Interviewer: The target is an ABC transporter substrate-binding protein from the Acinetobacter calcoaceticus/baumannii complex.

Target sequence: AWESAICVNKVELEKRKLPIPKTWEVLTNPNYKNLIVMPNPASSGTGYLDVTAWMQIWGEKQAWDYMQALDQNISQYPHSGSKPCKRAAQGEIPIGISFGYPA

Starting nanobody, numbered sequentially along the chain: EVQLVESGGGLVQPGGSLRLSCTTSTSLSSIDVLGWYRQAPGKQRELVASIKRDGTTNYADSMKGRFTISRDNARNTVFLEMNNLTTEDTAVYYCNAILRRGPLTLSFYWGQGTQVTVSS

Designer: Every structure and outcome here is a model's prediction, untested by experiment.

Interviewer: What does S50D+N58D+F108V do?

Designer: In the binder's CDR2, S50 hydrogen-bonds to the backbone of target Q56 and N58 rests against target G59. In CDR3, F108 pairs backbone to backbone with target W2 and contacts W2, S4 and A53. The trio is predicted to weaken binding greatly, leaving no reliable pose. Added negative charge near target E60 or the lost aromatic ring could be responsible.

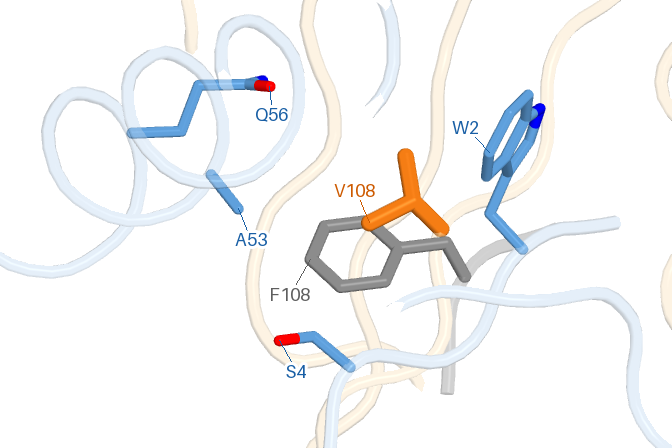
F108V beside target W2, S4 and A53, with the old side chain gray, the new one orange and target residues blue. Dashes in these pictures mark polar contacts in a single prediction; the text follows the consensus of the predictions, so the two can differ.

Interviewer: And V33M+L104Y+S107I?

Designer: V33, in CDR1, touches target Q56 and I57. In CDR3, L104 shares a backbone hydrogen bond with target I6 and lies against I6, K22 and T23, while S107 hydrogen-bonds to target E3. This is computed to be strongly unfavorable. No convincing complex forms, perhaps because all three side chains grow.

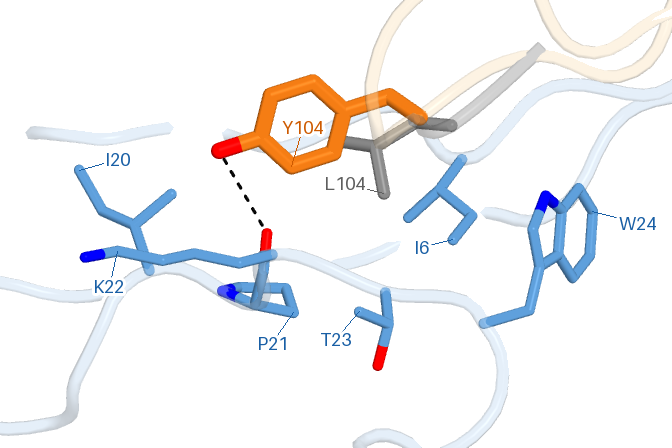
L104Y with target I6, K22 and T23.

Interviewer: What about S50I+N58Y, at the CDR2 contacts with target Q56 and G59?

Designer: Binding is predicted to weaken sharply, and the pose becomes uncertain. Isoleucine lacks serine's hydrogen-bonding hydroxyl, a plausible cause, though this round cannot separate the swaps.

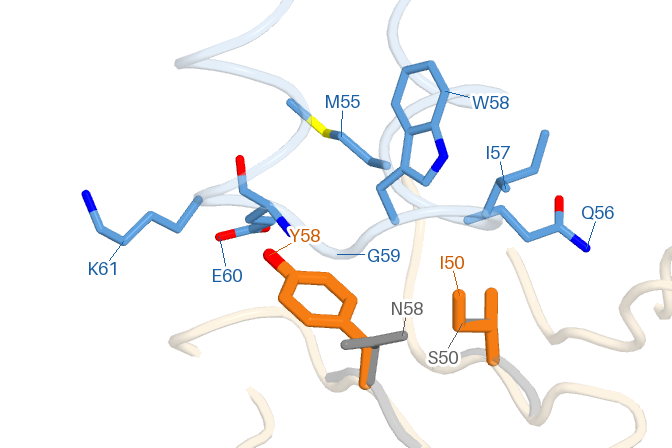
S50I+N58Y laid onto the earlier design's pose, near target Q56 and G59.

Interviewer: S50Y+L104V changes the serine on target Q56 and the leucine on target I6, K22 and T23. What happens?

Designer: It is computed to be unfavorable, though less so than the previous rounds. Without a dependable pose, I can only suggest that tyrosine misplaces the hydroxyl or valine reaches too little surface.

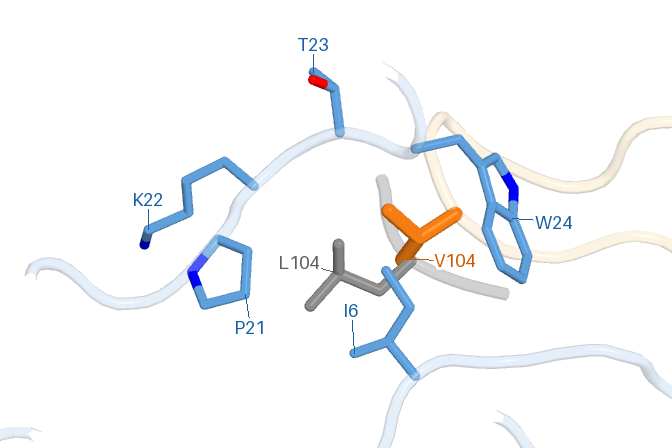
L104V with target I6, K22 and T23.

Interviewer: Next is L104I+T105V+S107V, all in CDR3.

Designer: T105 touches target E3 and A5, following L104 on target I6, and S107 bonds to E3. Predicted binding is essentially unchanged, so the working design stays. I104 keeps leucine's contacts, V105 retains only E3, and V107 merely grazes the target. The serine's hydrogen bond seems dispensable here.

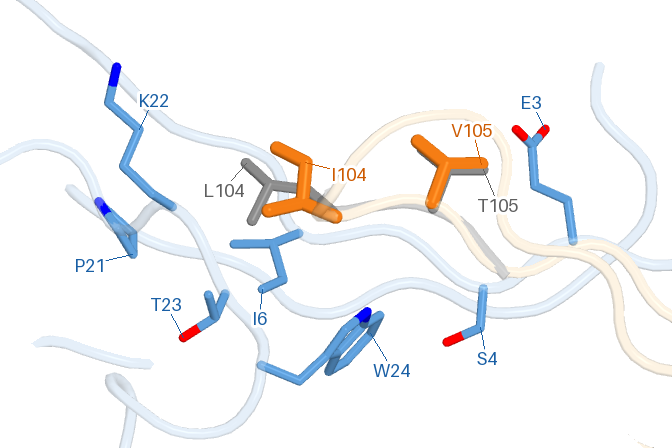
L104I+T105V with target E3, I6, K22 and T23.

Interviewer: In L34M+S50D, CDR1's L34 only brushes target Q56, while S50 bonds to its backbone. How does that go?

Designer: The pair is predicted to weaken binding severely, with no trustworthy pose. Aspartate normally cannot donate a hydrogen bond to a backbone carbonyl, which may matter, although methionine could also disturb the nanobody's core.

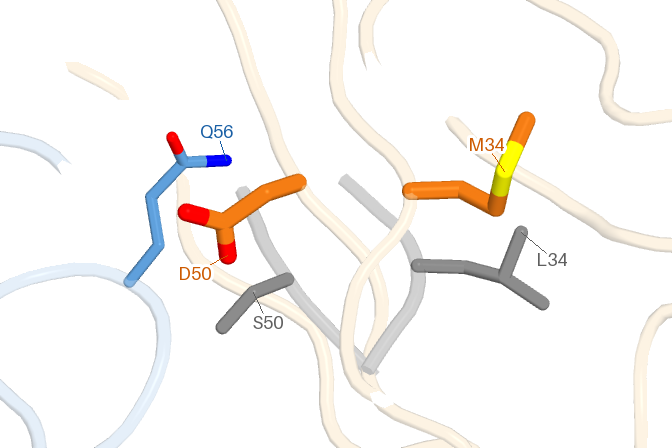
L34M+S50D near target Q56.

Interviewer: What about G35P alone? That CDR1 glycine has only a glancing contact with target Q56.

Designer: It is computed to be highly unfavorable, and the binder finds no settled position. Proline adds bulk and removes a backbone NH, and either might disrupt this spot.

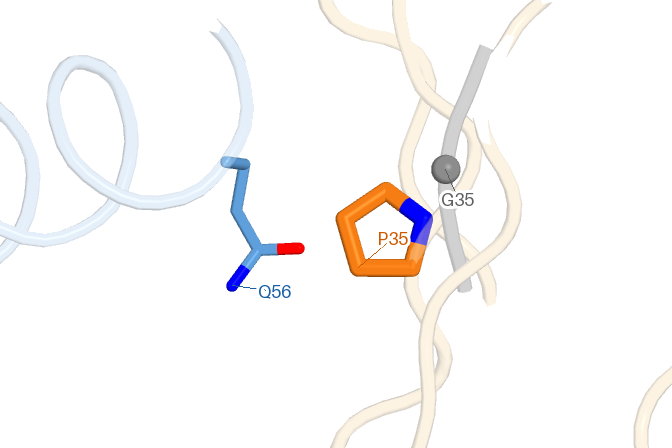
G35P beside target Q56.

Interviewer: And G35A, at the same glycine next to target Q56?

Designer: That too is predicted to weaken binding greatly, with no credible pose. Since even a methyl group is costly, I infer that glycine leaves room for Q56 or permits a necessary backbone shape.

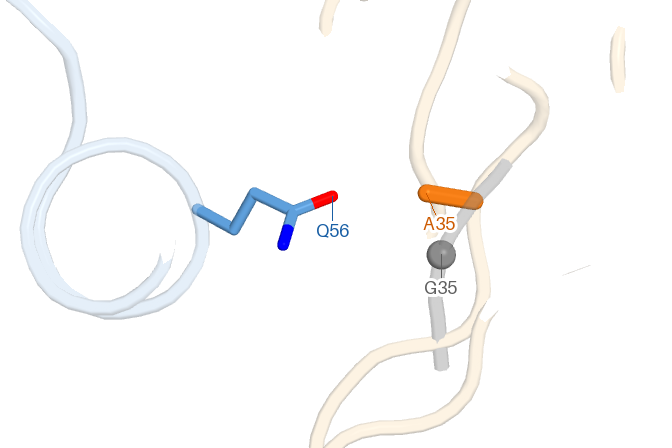
G35A beside target Q56.

Interviewer: What comes of V33I+L106F?

Designer: V33 sits against target Q56 and I57. CDR3's L106 pairs with the backbone of target S4 and leans on W24 and I57. The computed effect is very unfavorable, and the pose is unresolved. Enlarging both neighbors of I57 may crowd it, but either swap could be the cause.

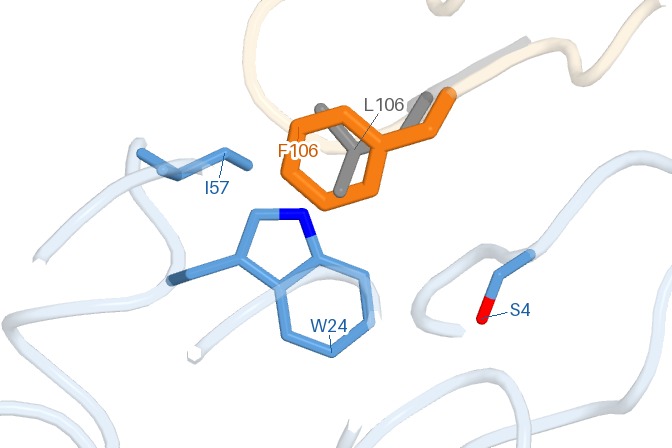
L106F with target S4, W24 and I57.

Interviewer: S50R+K52T alters CDR2 residues that hydrogen-bond to the backbones of target Q56 and I57, respectively. What follows?

Designer: Predicted binding weakens drastically, with no reliable complex. Arginine may be too long for serine's place, and threonine too short to reach lysine's partner.

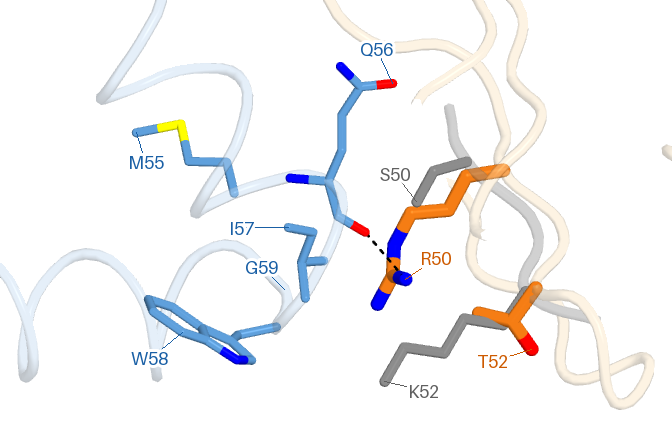
S50R+K52T with target Q56 and I57.

Interviewer: How about V33T alone, at the valine touching target Q56 and I57?

Designer: It is computed to be about neutral and is not adopted. Threonine keeps Q56 but loses I57, suggesting that a similar shape is enough here.

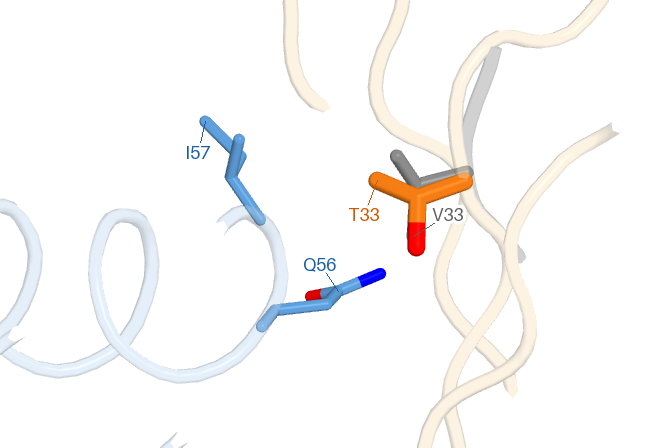
V33T with target Q56 and I57.

Interviewer: And Y59F+Y109H?

Designer: Y59, in CDR2, has no consistent target contact, and Y109, in CDR3, rests on target A1. The pair is predicted to strengthen binding and becomes the working design. F59 just skims target E60, H109 stays on A1, and binder S107 loses its bond to target E3. These contacts don't explain the gain.

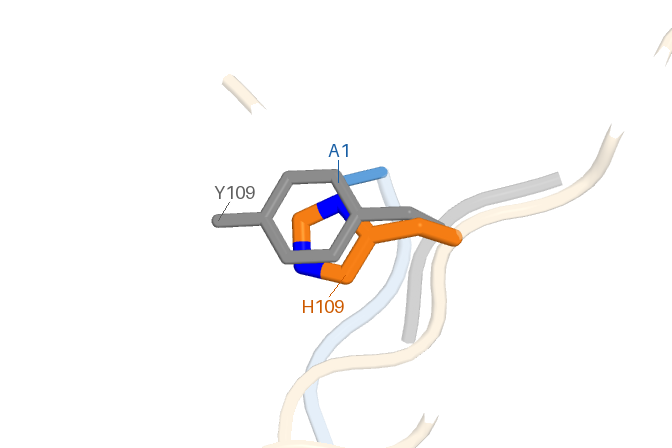
Y109H beside target A1.

Interviewer: What does F108H do on that background?

Designer: F108 has its backbone bond to target W2 and now touches W2, E3, S4, A53 and F99. The swap is computed to be favorable and is carried forward. Histidine keeps the backbone bond and the W2, E3 and F99 contacts, and adds a hydrogen bond to S4. It gives up A53, and binder L106 slips off target I57. A flat ring that can also bond to the target's serine probably accounts for the gain.

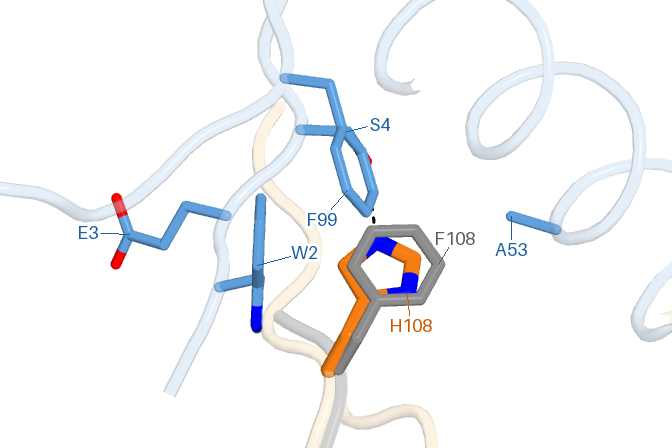
F108H with target W2, E3, S4, A53 and F99.

Interviewer: Then L34I+S107A+H108D. L34 grazes target Q56, S107 grazes target W2 and E3, and H108 has the contacts you just described.

Designer: Together they are predicted to weaken binding heavily, leaving the pose undefined. Aspartate removes the ring and puts negative charge near target E3, so I suspect it, though it is not isolated.

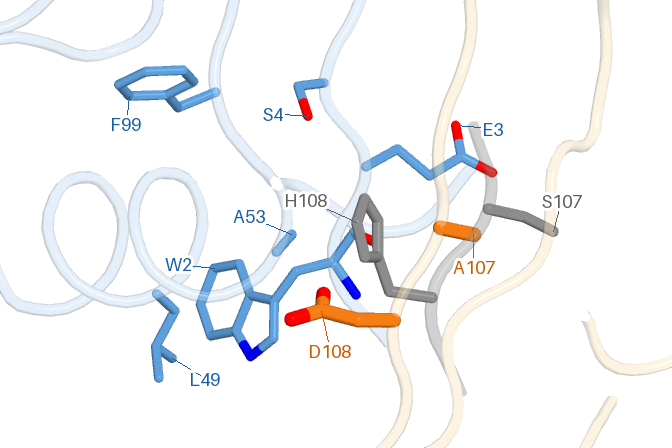
S107A+H108D with target W2, E3, S4 and F99.

Interviewer: What about G35Y+T105Q+H108Y? G35 borders target Q56, T105 touches target E3, and H108 bonds to target W2 and S4.

Designer: The combination is computed to be deeply unfavorable, with no clear pose. Given the alanine result, tyrosine at 35 could explain this alone, so we learn little about the other swaps.

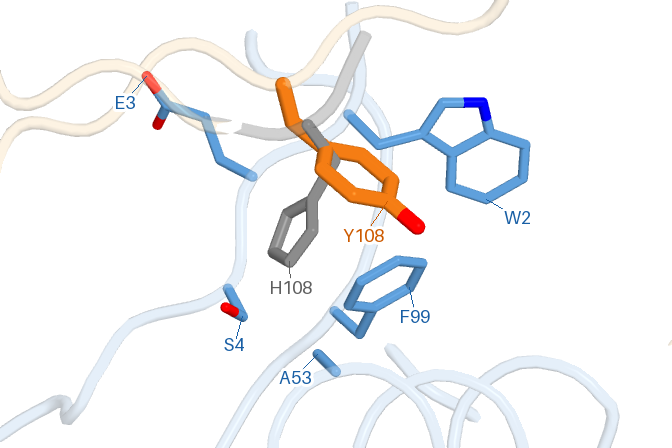
H108Y laid onto the earlier design's pose, with target W2, S4 and F99.

Interviewer: And T105R+L106R+H109Y?

Designer: Going in, T105 touches target E3, L106 pairs with the backbone of target S4 and lies on W24, and H109 meets target A1. This set is predicted to strengthen binding and becomes the working design. R105 forms a salt bridge with E3 and touches target A5. R106 keeps the backbone bond and reaches both W24 and target I57, while the restored Y109 stays on A1. Binder S107 regains its bond to E3, and H108 sits closer against S4.

Charge pairing likely helps, and arginine's long stem can stand in for leucine against nonpolar surface, but no single swap can take the credit.

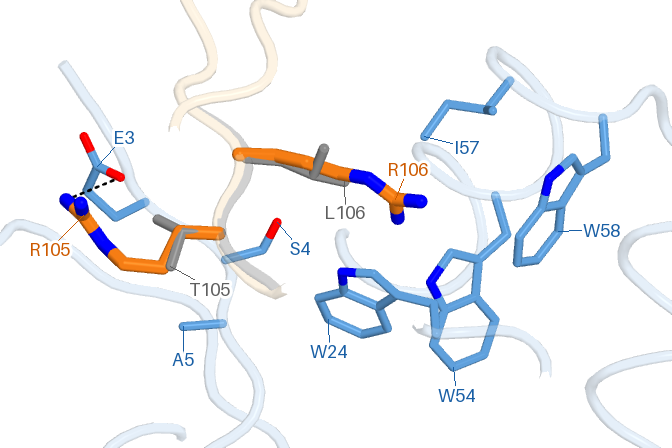
T105R+L106R with target E3, S4, A5, W24 and I57.

Interviewer: N58Y+Y109M changes the residues on target G59 and A1. How does it fare?

Designer: Computed binding hardly moves, and the working design stands. Y58 touches target W58 as well as G59, and M109 keeps A1, but binder K52 loses its bond to target I57, so gain and loss may cancel. Tolerance of N58Y here points toward S50I as the problem in their earlier pairing.

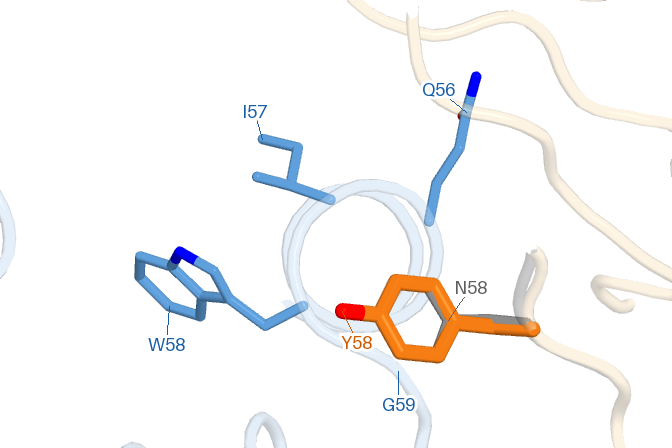
N58Y with target I57, W58 and G59.

Interviewer: What about L104P+Y109M? L104 has its backbone bond to target I6, and Y109 touches target A1.

Designer: A large weakening of binding is predicted, with no dependable pose. Y109M was just tolerated, which implicates proline. It has no backbone NH and bends strands, so it may break the pairing with I6.

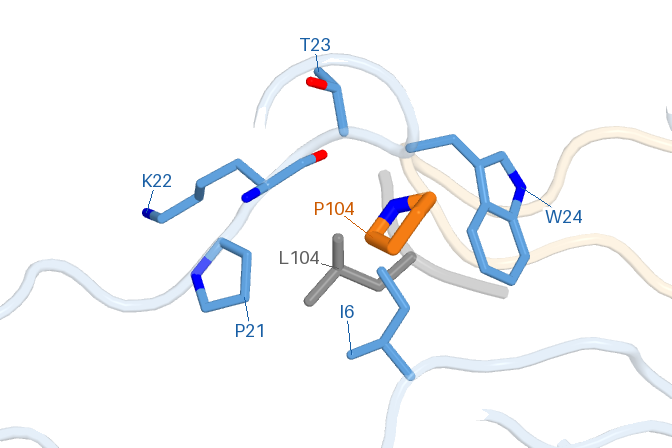
L104P with target I6, K22 and T23.

Interviewer: And V33T+L104P, replacing the valine on target Q56 and I57 and that same leucine on target I6?

Designer: It is computed to be strongly unfavorable, again without a convincing complex. V33T alone was neutral in an earlier design, so proline is once more the likely cause.

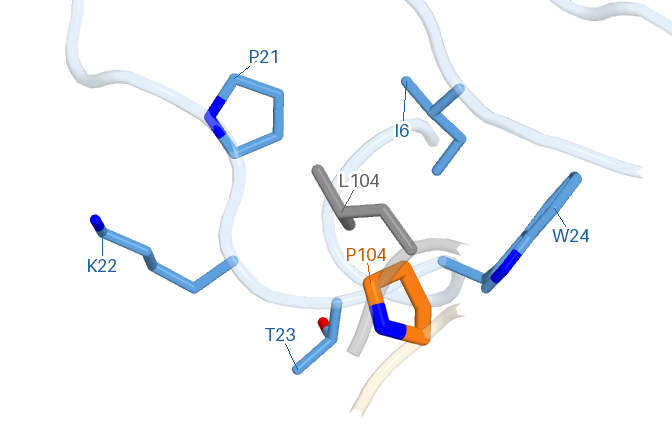
L104P laid onto the earlier design's pose, with target I6, K22 and T23.

Interviewer: Which design comes out best overall?

Designer: The working design, which differs from the start by Y59F+T105R+L106R+F108H. It is predicted to bind far more strongly, and its modelled interface is confident.

Its sequence is: EVQLVESGGGLVQPGGSLRLSCTTSTSLSSIDVLGWYRQAPGKQRELVASIKRDGTTNFADSMKGRFTISRDNARNTVFLEMNNLTTEDTAVYYCNAILRRGPLRRSHYWGQGTQVTVSS

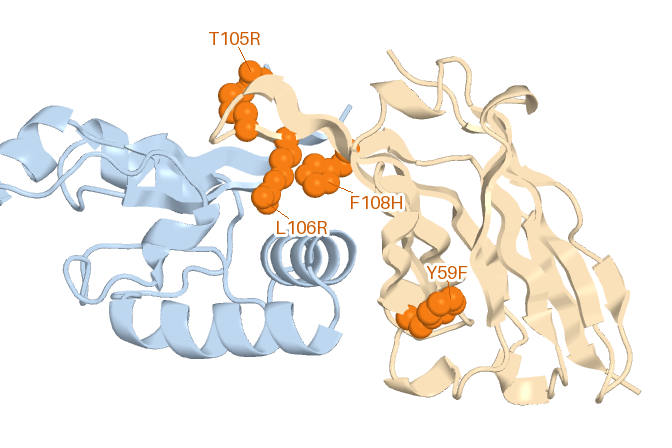
The whole final complex, with the target pale blue, the binder pale orange and side chains that differ from the start as orange spheres.

Interviewer: So what does this target want from a binder?

Designer: The predictions favor a CDR3 that runs alongside the target's first strand, with binder positions 104, 106 and 108 bonding backbone to backbone with target I6, S4 and W2. They favor leucine or isoleucine at 104 and histidine at 108, which offers both a ring and a hydrogen bond. Arginines at 105 and 106, introduced together, suit target E3 and the W24 and I57 surface. Positions 107 and 109 appear more forgiving.

The other anchor is the target helix around Q56. Binder Y37, S50 and N96 hydrogen-bond to that residue, and L47 and I98 close around it, although of these only S50 was varied. Here the predictions favor glycine at 35, serine at 50 and a valine-sized residue at 33. They argue against a side chain at 35 and proline at 104 and, less certainly because those swaps came in combinations, against replacing S50 or putting an acid at 108 beside target E3.